User: This site on a Vibrio transposase mixes greasy helical side chains with lysines and arginines, so a binder has to cover nonpolar surface while accommodating charge. How does an antibody Fv manage that?

The target sequence: MNKNTFSQVMTIMAPYRKKGIPFRQKQIRRLILILEDIFQHEKYLGEQLHKVGRRQIIGYWERTKHESNQTRKEKYAILKLFFEQAHLRGRVPFPKLDL

The starting heavy and light chains: VH: QVQLVQSGAEVKKPGSSVKVSCKASGGDSFDPLISWVRQAPGQGLEWMGWIFIYLGMTNYAQKFQGRVIITADESSNTAYMELNSLKSEDTAVYYCAKRSIKLYPGPSGIDYEIDTIWGQGTMVTVSS VL: DIVLTQTPLSLPVSLGDQASISCRSSQSLLDSNGNNLLHWYLQKPGQSPKLLIYKASNRQSGVPDRFSGSGSGTDFTLKISRVEAEDLGVYFCSQDYGNKPETFGAGTKLELK

Predicted starting complex, target first:
């Protein structure tokens, strides 16, 4: 992911990213990795953050269906917050969980 | 009113190391990125690397890979650049630069303005 | 690495002249958002660089309107409509396209004849 896209994500998430809170740092790192995965698998998007929507998130859930329920819930939480902070349209689809 | 204040000039021997500090002051929100750039006497600007302070993520120019270490202390709003195994060709002014952006709606959904603030520079002289 | 070639390297002027500085990139700097990731800096003698123009054509706050940037893709131009004494110094273009290293042009020295 290019420096300018990193800067945009970090600026959007500024209200959430607090010093000395390791879980929030972990969640921001996950957000970066999720966005990198999406842009790598759907190269036609470029790195246009406003084009990340429901289809992209569903695709991500399908590519990562091996992950634990807890990991998927935590990723859902940071994606939801990102959509709210970036004023992206639509709702983040919830991942299918294993029993 | 954000300012970057760098540590003072240094004179070093070949084979030694230098660590330059860059302290951000001012009341604004923490900027996610600090870059390091050097300028040898009479020459142009050369990018060395950057750090995303919040994540501690770094990226180094290939030329400096293995010799440069960029770090930060988030609690003091200070970034550091350490250059090891100094040679005479490392004689330069070393700058830190902070890039901030302001987001707004644009034709492609999200657009931004850029502001860039440079430190005053730190002269590092490498001589025997 | 993306190479930026500035011309001319030295530009002698009289005060009040129009000045034009070219920056050519070895590859397109136009990103998928429609931004040209080419920036212009002025470095006055004994000072650090200061941003003048970002994203090819946008004046930084406080930069006089006699400065203008234009171009897209690989070819970019900085113009000064009426050179003033405070405009003397070295002008650099820079790029931060993609994940490639940031690079700078060699600089153009704007100086009195």
């Amino acid at each position: 992911m290019n420096k300018n896209t990193f800067s945009q994500v970090m600026t959007i998430m500024a209200p959430y990213r607090k010093k000395g809170i390791p879980f929030r740092q972990k969640q921001i790192r996950r957000l970066i990795l999720i966005l990198e995965d999406i842009f790598q698998h759907e190269k036609y998007l470029g790195e246009q953050l406003h084009k990340v929507g429901r289809r992209q998130i569903i695709g991500y859930w399908e590519r990562t269906k091996h992950e634990s329920n807890q990991t998927r819930k935590e990723k859902y939480a940071i994606l939801k917050l990102f959509f709210e902070q970036a004023h992206l349209r639509g709702r983040v689809p919830f991942p299918k969980l294993d029993l | 009113q954000v300012q970057l204040v760098q540590s003072g000039a240094e004179v070093k021997k070949p084979g030694s190391s230098v660590k330059v500090s860059c302290k951000a002051s001012g009341g604004d929100s923490f900027d996610p990125l600090i870059s390091w750039v050097r300028q040898a006497p009479g020459q142009g600007l050369e990018w060395m690397g950057w750090i995303f302070i919040y994540l501690g993520m770094t990226n180094y120019a290939q030329k400096f890979q293995g010799r440069v270490i960029i770090t930060a202390d988030e609690s003091s709003n200070t970034a550091y650049m350490e250059l090891n195994s100094l040679k005479s060709e490392d004689t330069a002014v070393y700058y830190c630069a902070k890039r901030s952006i302001k987001l707004y709606p644009g034709p492609s959904g999200i657009d931004y303005e850029i502001d860039t603030i440079w430190g005053q520079g730190t002269m590092v002289t490498v001589s025997s | 690495d993306i190479v930026l070639t500035q011309t001319p390297l030295s530009l002698p002027v009289s005060l009040g002249d129009q000045a034009s500085i070219s920056c050519r990139s070895s590859q397109s700097l136009l990103d998928s958002n429609g931004n040209n990731l080419l920036h212009w800096y002025l470095q006055k003698p004994g000072q650090s660089p200061k941003l003048l123009i970002y994203k090819a054509s946008n004046r930084q706050s406080g930069v006089p309107d006699r400065f203008s940037g234009s171009g897209s893709g690989t070819d970019f131009t900085l113009k000064i409509s009426r050179v003033e004494a405070e405009d003397l110094g070295v002008y650099f273009c820079s790029q931060d396209y993609g994940n490639k290293p940031e690079t700078f042009g060699a600089g153009t020295k704007l100086e009195l004849k």

Model: Everything here, structures and outcomes alike, is computed rather than measured. Numbering is sequential along each chain. Binder residues are marked heavy or light, and unmarked residues are the target's.

Initially, CDR-H2 lies against F6, M10 and I28, CDR-H3 follows the helix from S7 to I12, and CDR-L3 meets N2, K3 and N4. Each round alters the parent, the best design so far.

User: Do heavy Y54L, R99D and L103Y with light S32N make the association less stable?

Model: Yes, it is predicted to be less stable. Heavy Y54, in CDR-H2, packs against M10, R17, K18, Q25 and I28 and hydrogen-bonds to the backbone of K18 and Q25; leucine only grazes R17 and Q25. Heavy D99 forms a salt bridge with K3, heavy Y103 leaves I12, and light N32 moves from G46 to Q48 and H50. The emptied tyrosine site may outweigh the new bridge, but the pose shifts too, obscuring the cause.

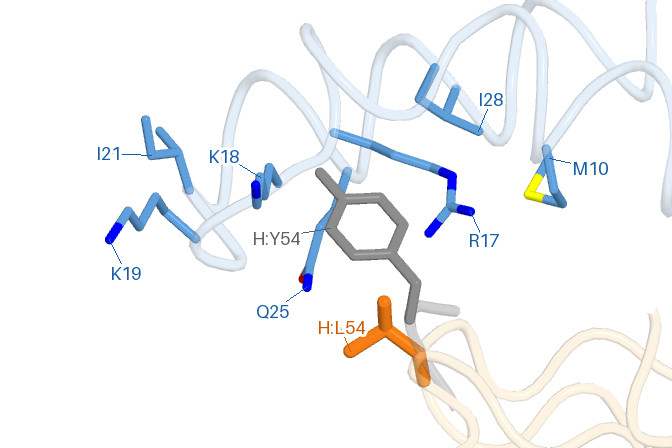
Heavy Y54L near M10, R17 and Q25, with the old side chain gray, the new one orange and target residues blue. The close-ups each come from a single predicted structure, whose polar contacts are dashed; the discussion ignores those that don't recur across predictions.

User: Would heavy Y54F bind better or worse than the parent?

Model: Neither; the prediction is about the same, and the parent stays. Phenylalanine loses the hydroxyl's hydrogen bonds and the K18 contact but still fits against M10, R17, Q25 and I28. The ring seems to matter more than its hydroxyl.

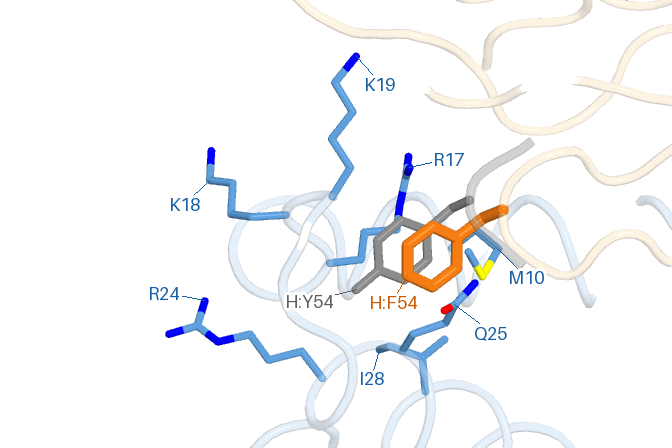
Heavy Y54F beside M10, R17, Q25 and I28.

User: How does heavy M57V affect the favourability of binding?

Model: Predicted favourability is essentially unaffected, so the change is not kept. This CDR-H2 methionine rests on F6, while the shorter valine makes no steady contact. That packing looks dispensable, perhaps because heavy F52 also covers F6.

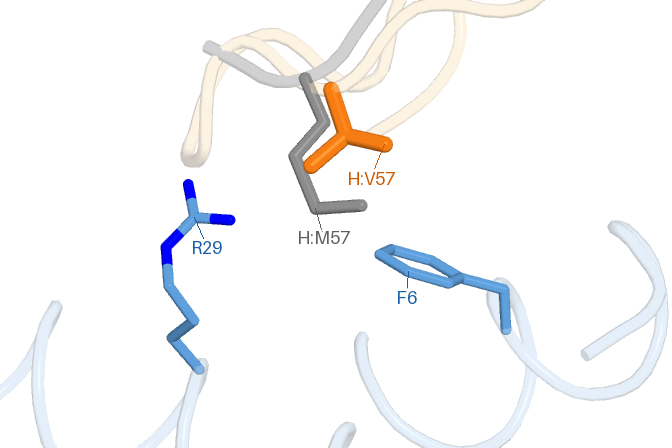
Heavy M57V with F6 and R29.

User: Does heavy Y54S with light N33Q, L37R and D96Y enhance binding?

Model: No, predicted binding falls sharply. Heavy S54 merely brushes Q25. Light Q33 hydrogen-bonds to H50, light R37 stays marginal at N4, and light Y96 replaces an acid beside K3 with a hydrogen-bonding ring. The pose shifts, pulling heavy L55 off I28. Losing the ring at heavy 54 is a plausible cause, though not isolated.

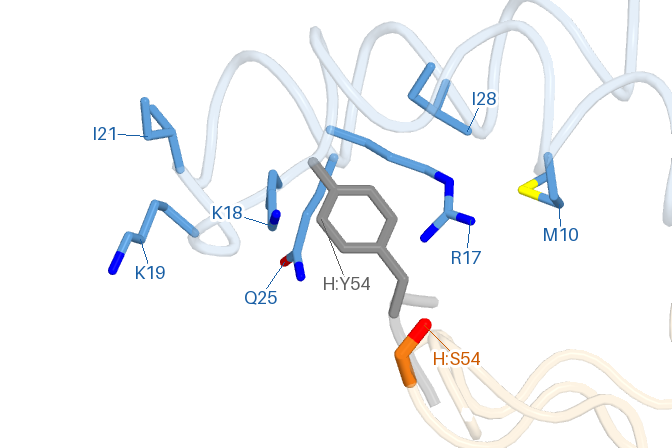
Heavy Y54S near M10, R17 and Q25.

User: Are heavy L33F, Y54L and I110V with light L37I likely to gain or lose affinity?

Model: They are predicted to lose affinity. Heavy F33, in CDR-H1, gains packing on K3 and F6. Heavy L54 reaches M10 and R29 but abandons the tyrosine's other partners, and heavy L55 loses I28. Heavy V110 gives up faint contacts, and light I37 still hardly meets N4. The new ring apparently cannot offset the disruption in CDR-H2.

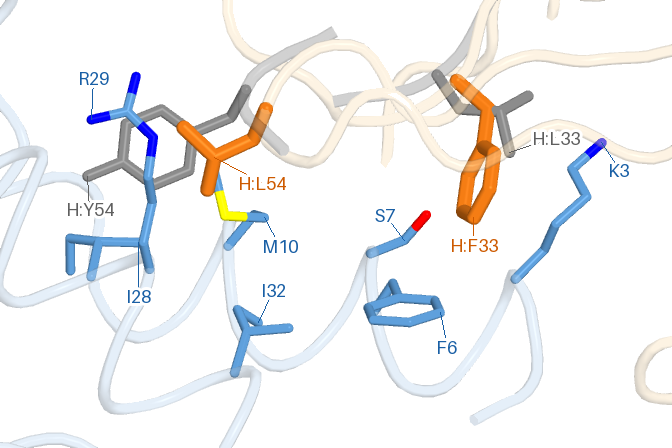
Heavy Y54L and L33F with K3, F6, M10 and R29, the old binder overlaid on the new pose.

User: Does heavy P105F make the association less stable?

Model: No, the modelled association becomes more stable, and this is the new parent. The CDR-H3 proline has no steady partner, whereas phenylalanine reaches I12, A86 and H87. The gain probably comes from a large ring burying a mostly nonpolar patch.

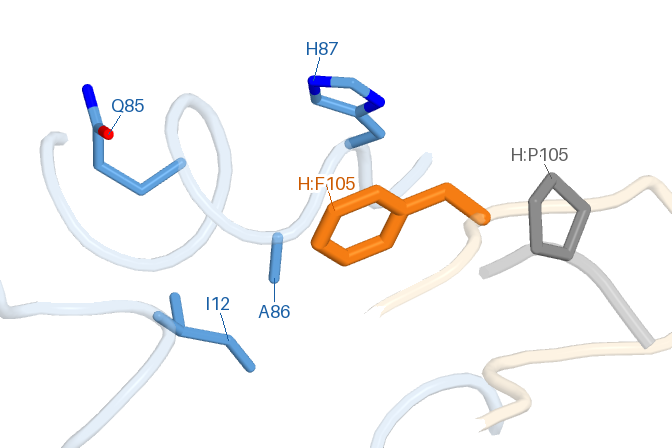
Heavy P105F with I12, A86 and H87.

User: Would heavy P32R, F105L and Y112F with light D96E bind better or worse?

Model: Much worse than the parent, by prediction. Heavy L105 loses the whole I12, A86 and H87 patch, and heavy R32 brings positive charge near R17. Either could hurt. Light E96 forms a salt bridge with K3 and heavy F112 adds N4 to its Q8 contact, without rescuing the combination.

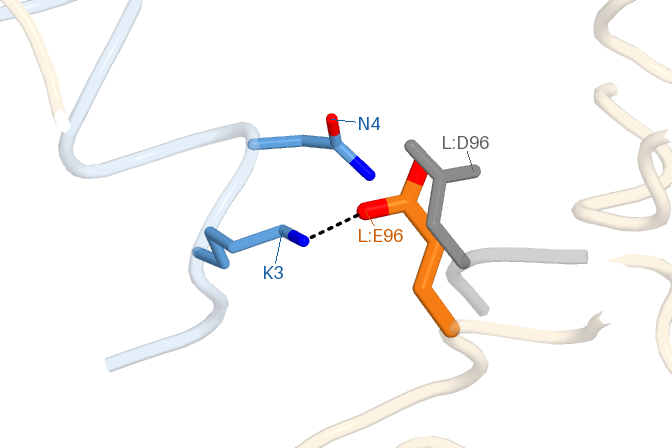
Light D96E beside K3 and N4.

User: What does heavy M57R do to the favourability of binding?

Model: It is computed to stay about level, so the parent stands. Arginine trades packing on F6 for a salt bridge with E36. Meanwhile heavy D31 loses its bridge to R17 and heavy L55 loses I28, so gains and losses may cancel.

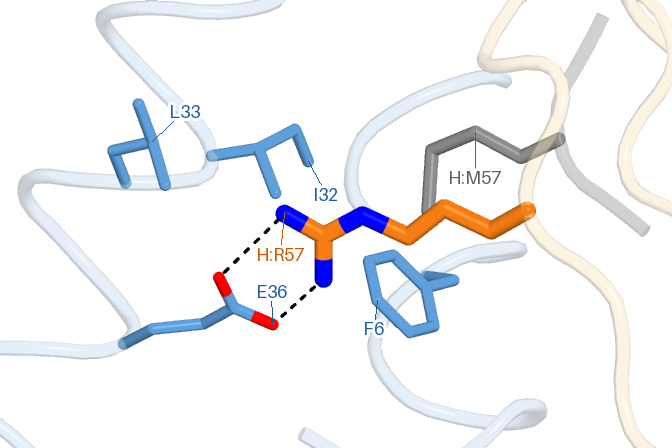
Heavy M57R with F6, I32 and E36.

User: Do heavy L55N, I101P, G109S and I110F enhance binding?

Model: No, they greatly reduce predicted binding. Heavy L55 nestles among F6, M10, I28 and R29; asparagine holds none of them, and neighbouring heavy Y54 slips from R17 and Q25. Heavy P101 keeps S7 but drops Q8 and T11. Heavy S109 meets H50, and heavy F110 spreads from L49 onto I12, H50, A86 and L88. That extra packing seemingly cannot replace the lost grip on the helices.

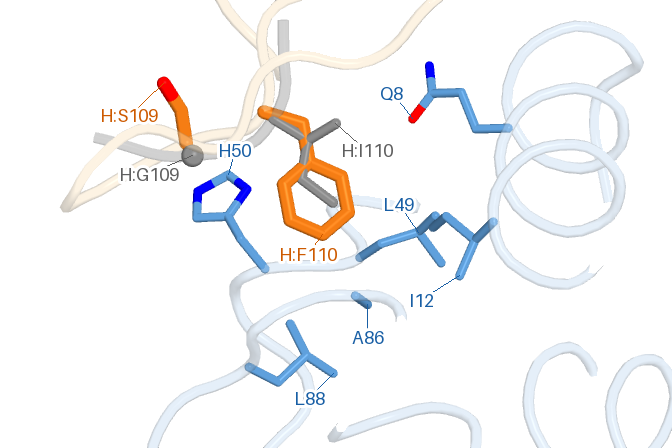
Heavy I110F and G109S near I12, L49, H50 and A86.

User: Is heavy P107L with light S32P, N33R and L37I likely to gain or lose affinity?

Model: Likely neither; predicted affinity holds and the parent is retained. Heavy 107 has no steady contact either way, and light 37 remains marginal. In CDR-L1, light P32 keeps packing on G46 and Q48 without serine's hydrogen bond, while light R33 leans on H50. This edge of the interface appears tolerant.

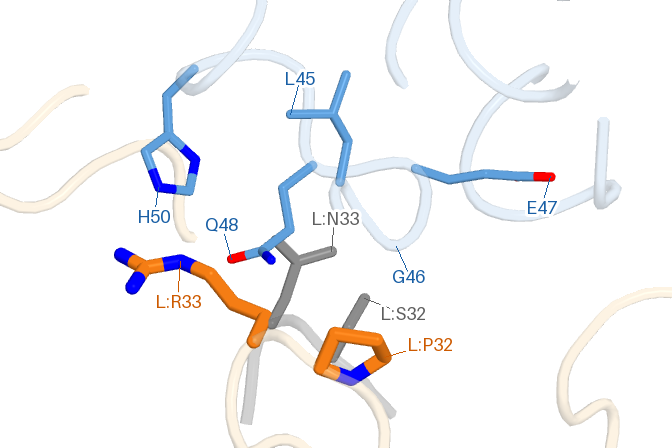
Light S32P and N33R beside G46, Q48 and H50.

User: Does heavy L103P make the association less stable?

Model: Yes, predicted stability drops. Both side chains touch T11 and I12, so the immediate contacts don't explain it. Proline restricts the backbone and may reshape CDR-H3: heavy I101 swaps packing on T11 for a backbone hydrogen bond, and farther away heavy L55 loses F6.

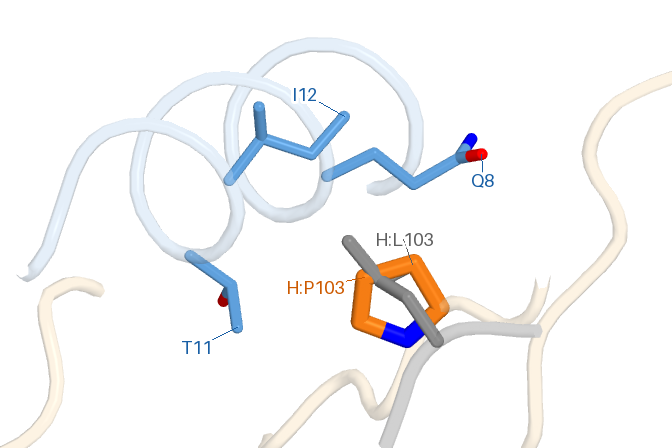
Heavy L103P with Q8, T11 and I12.

User: Would heavy D31M and L103Y with light D96Q and E102Y bind better or worse?

Model: Far worse in the prediction, with no reliable placement of the binder, so new contacts cannot be read. Three acids disappear: heavy D31, which pairs with R17, and light D96 and E102, which flank K3. Heavy L103, against T11 and I12, also becomes bulkier. Lost charge complementarity is a reasonable but untested explanation.

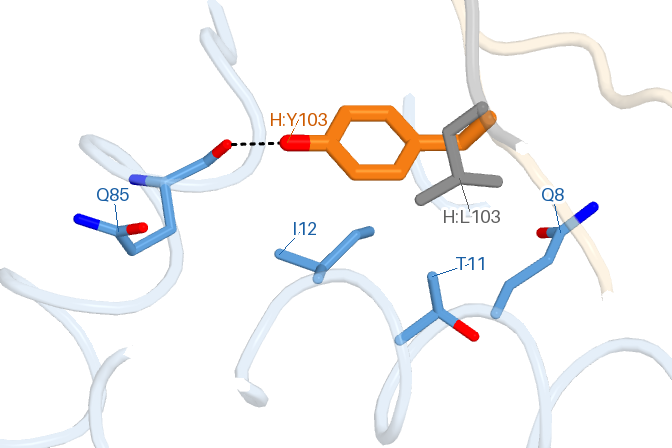
Heavy L103Y with Q8, T11 and I12.

User: How is the favourability of binding affected by heavy L55E?

Model: Predicted favourability goes down. Glutamate keeps M10, I28 and R29 and forms a salt bridge with R17, but loses F6. Heavy D31 loses its own bridge to R17, and heavy Y54 lets go of R17 and I28. One bridge thus replaces another, while a carboxylate probably pays to shed water in greasy surroundings.

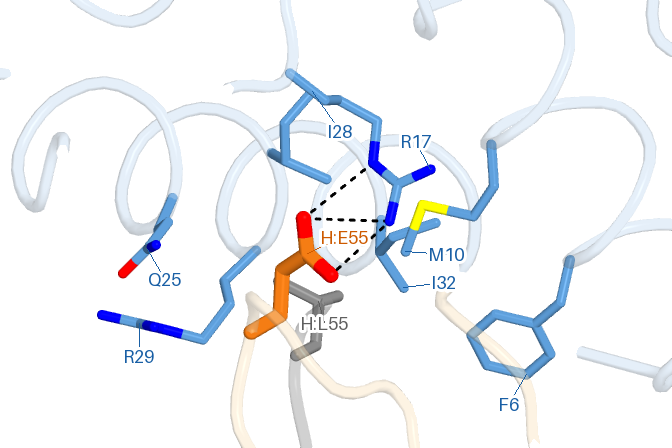
Heavy L55E among F6, M10, R17, I28 and R29.

User: Do heavy D31G, M57R, R99Y and I101V enhance binding?

Model: Yes, predicted binding improves, and all four pass into the new parent. Heavy Y99, in CDR-H3, removes a positive charge beside K3, packs against K3 and S7, and retains a hydrogen bond to N4. Heavy R57 pairs with E36, heavy V101 keeps S7 and Q8 but not T11, and heavy G31 surrenders the R17 bridge. Relieving repulsion while adding packing is an appealing explanation, but only heavy M57R has been tried alone, and it is neutral there.

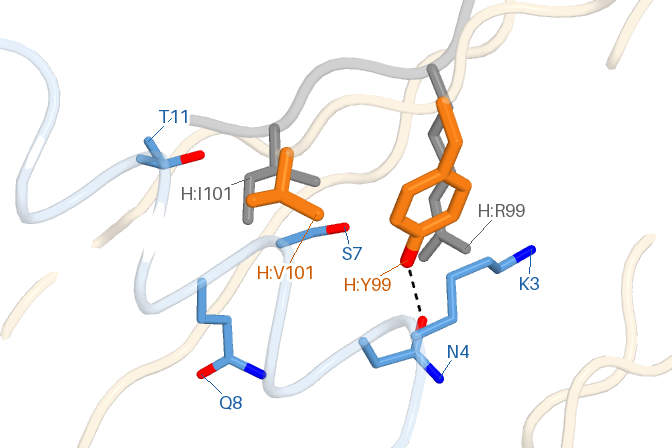
Heavy I101V and R99Y with K3, N4, S7 and Q8.

User: Are heavy L55E, Y99T and Y112N with light G98I likely to gain or lose affinity?

Model: A large loss is predicted. Heavy E55 only skims R29 and I32, where leucine packs on both and on F6. Heavy T99 scarcely reaches K3 and S7, heavy N112 exchanges packing on Q8 for a hydrogen bond to N4, and light I98 meets N2. Glutamate at heavy 55 already fares poorly alone, and removing two rings may deepen the loss.

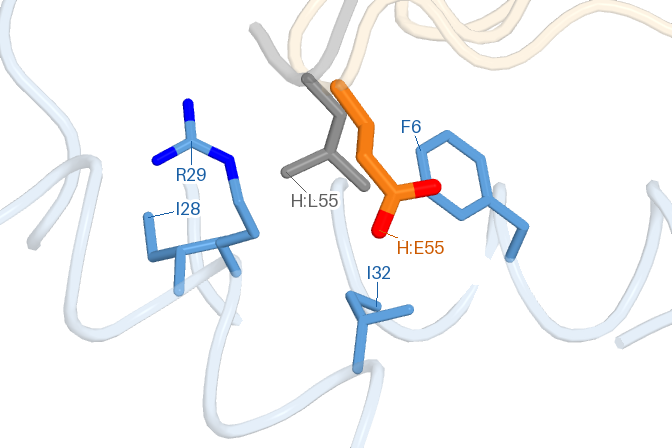
Heavy L55E with F6, R29 and I32.

User: Do heavy Y54N, R57H, V101S and F105N make the association less stable?

Model: Yes, much less stable in the model, and the pose shifts. Heavy N54 and N105 hold none of the contacts their aromatic predecessors make. Heavy H57 packs on F6 and I32 and hydrogen-bonds to E36, while heavy S101 hydrogen-bonds to S7 and T11. These polar contacts appear a poor exchange for two well-packed rings.

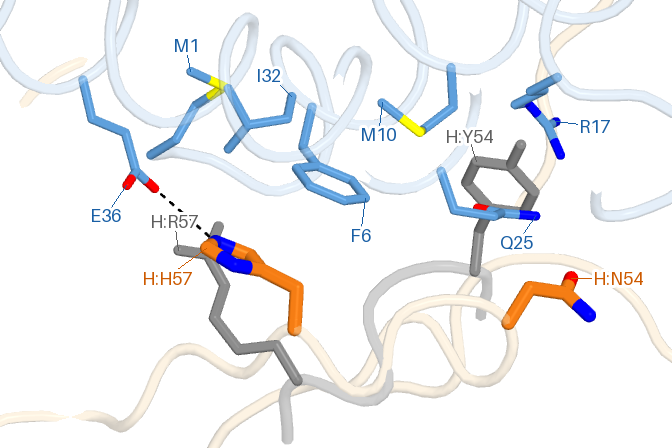
Heavy Y54N and R57H with F6, M10, Q25 and E36.

User: Which design is best overall?

Model: The one carrying heavy D31G, M57R, R99Y, I101V and P105F. It is predicted to bind far better than the start, with a confidently modelled interface.

Its sequences: VH: QVQLVQSGAEVKKPGSSVKVSCKASGGDSFGPLISWVRQAPGQGLEWMGWIFIYLGRTNYAQKFQGRVIITADESSNTAYMELNSLKSEDTAVYYCAKYSVKLYFGPSGIDYEIDTIWGQGTMVTVSS VL: DIVLTQTPLSLPVSLGDQASISCRSSQSLLDSNGNNLLHWYLQKPGQSPKLLIYKASNRQSGVPDRFSGSGSGTDFTLKISRVEAEDLGVYFCSQDYGNKPETFGAGTKLELK

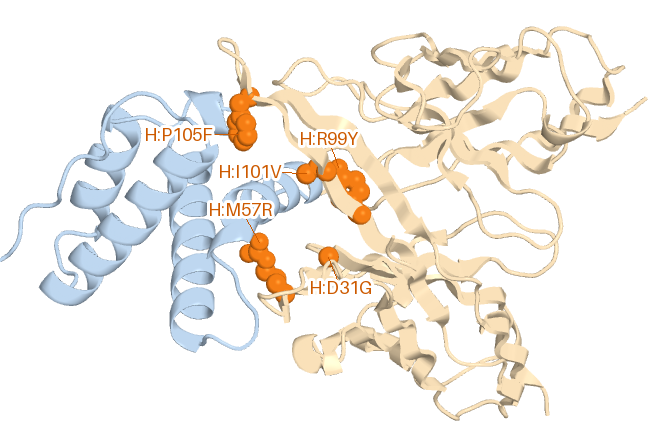
The whole final complex, target pale blue and binder pale orange, with side chains that differ from the start as orange spheres.

User: What does this target want from a binder?

Model: The predictions favor an aromatic ring at heavy 54 against M10, R17, Q25 and I28, leucine at heavy 55 by F6 and R29, and phenylalanine at heavy 105 over I12, A86 and H87. Between those sites, they favor leucine over proline at heavy 103, against T11 and I12. Around K3, the best design has tyrosine at heavy 99 and acids at light 96 and 102, though none is tested alone. Heavy 57 and the CDR-L1 edge allow more variety.

The predictions argue against small or polar replacements for the rings at heavy 54 and 105, against polar or charged residues at heavy 55, and against giving up nonpolar packing just to add a salt bridge.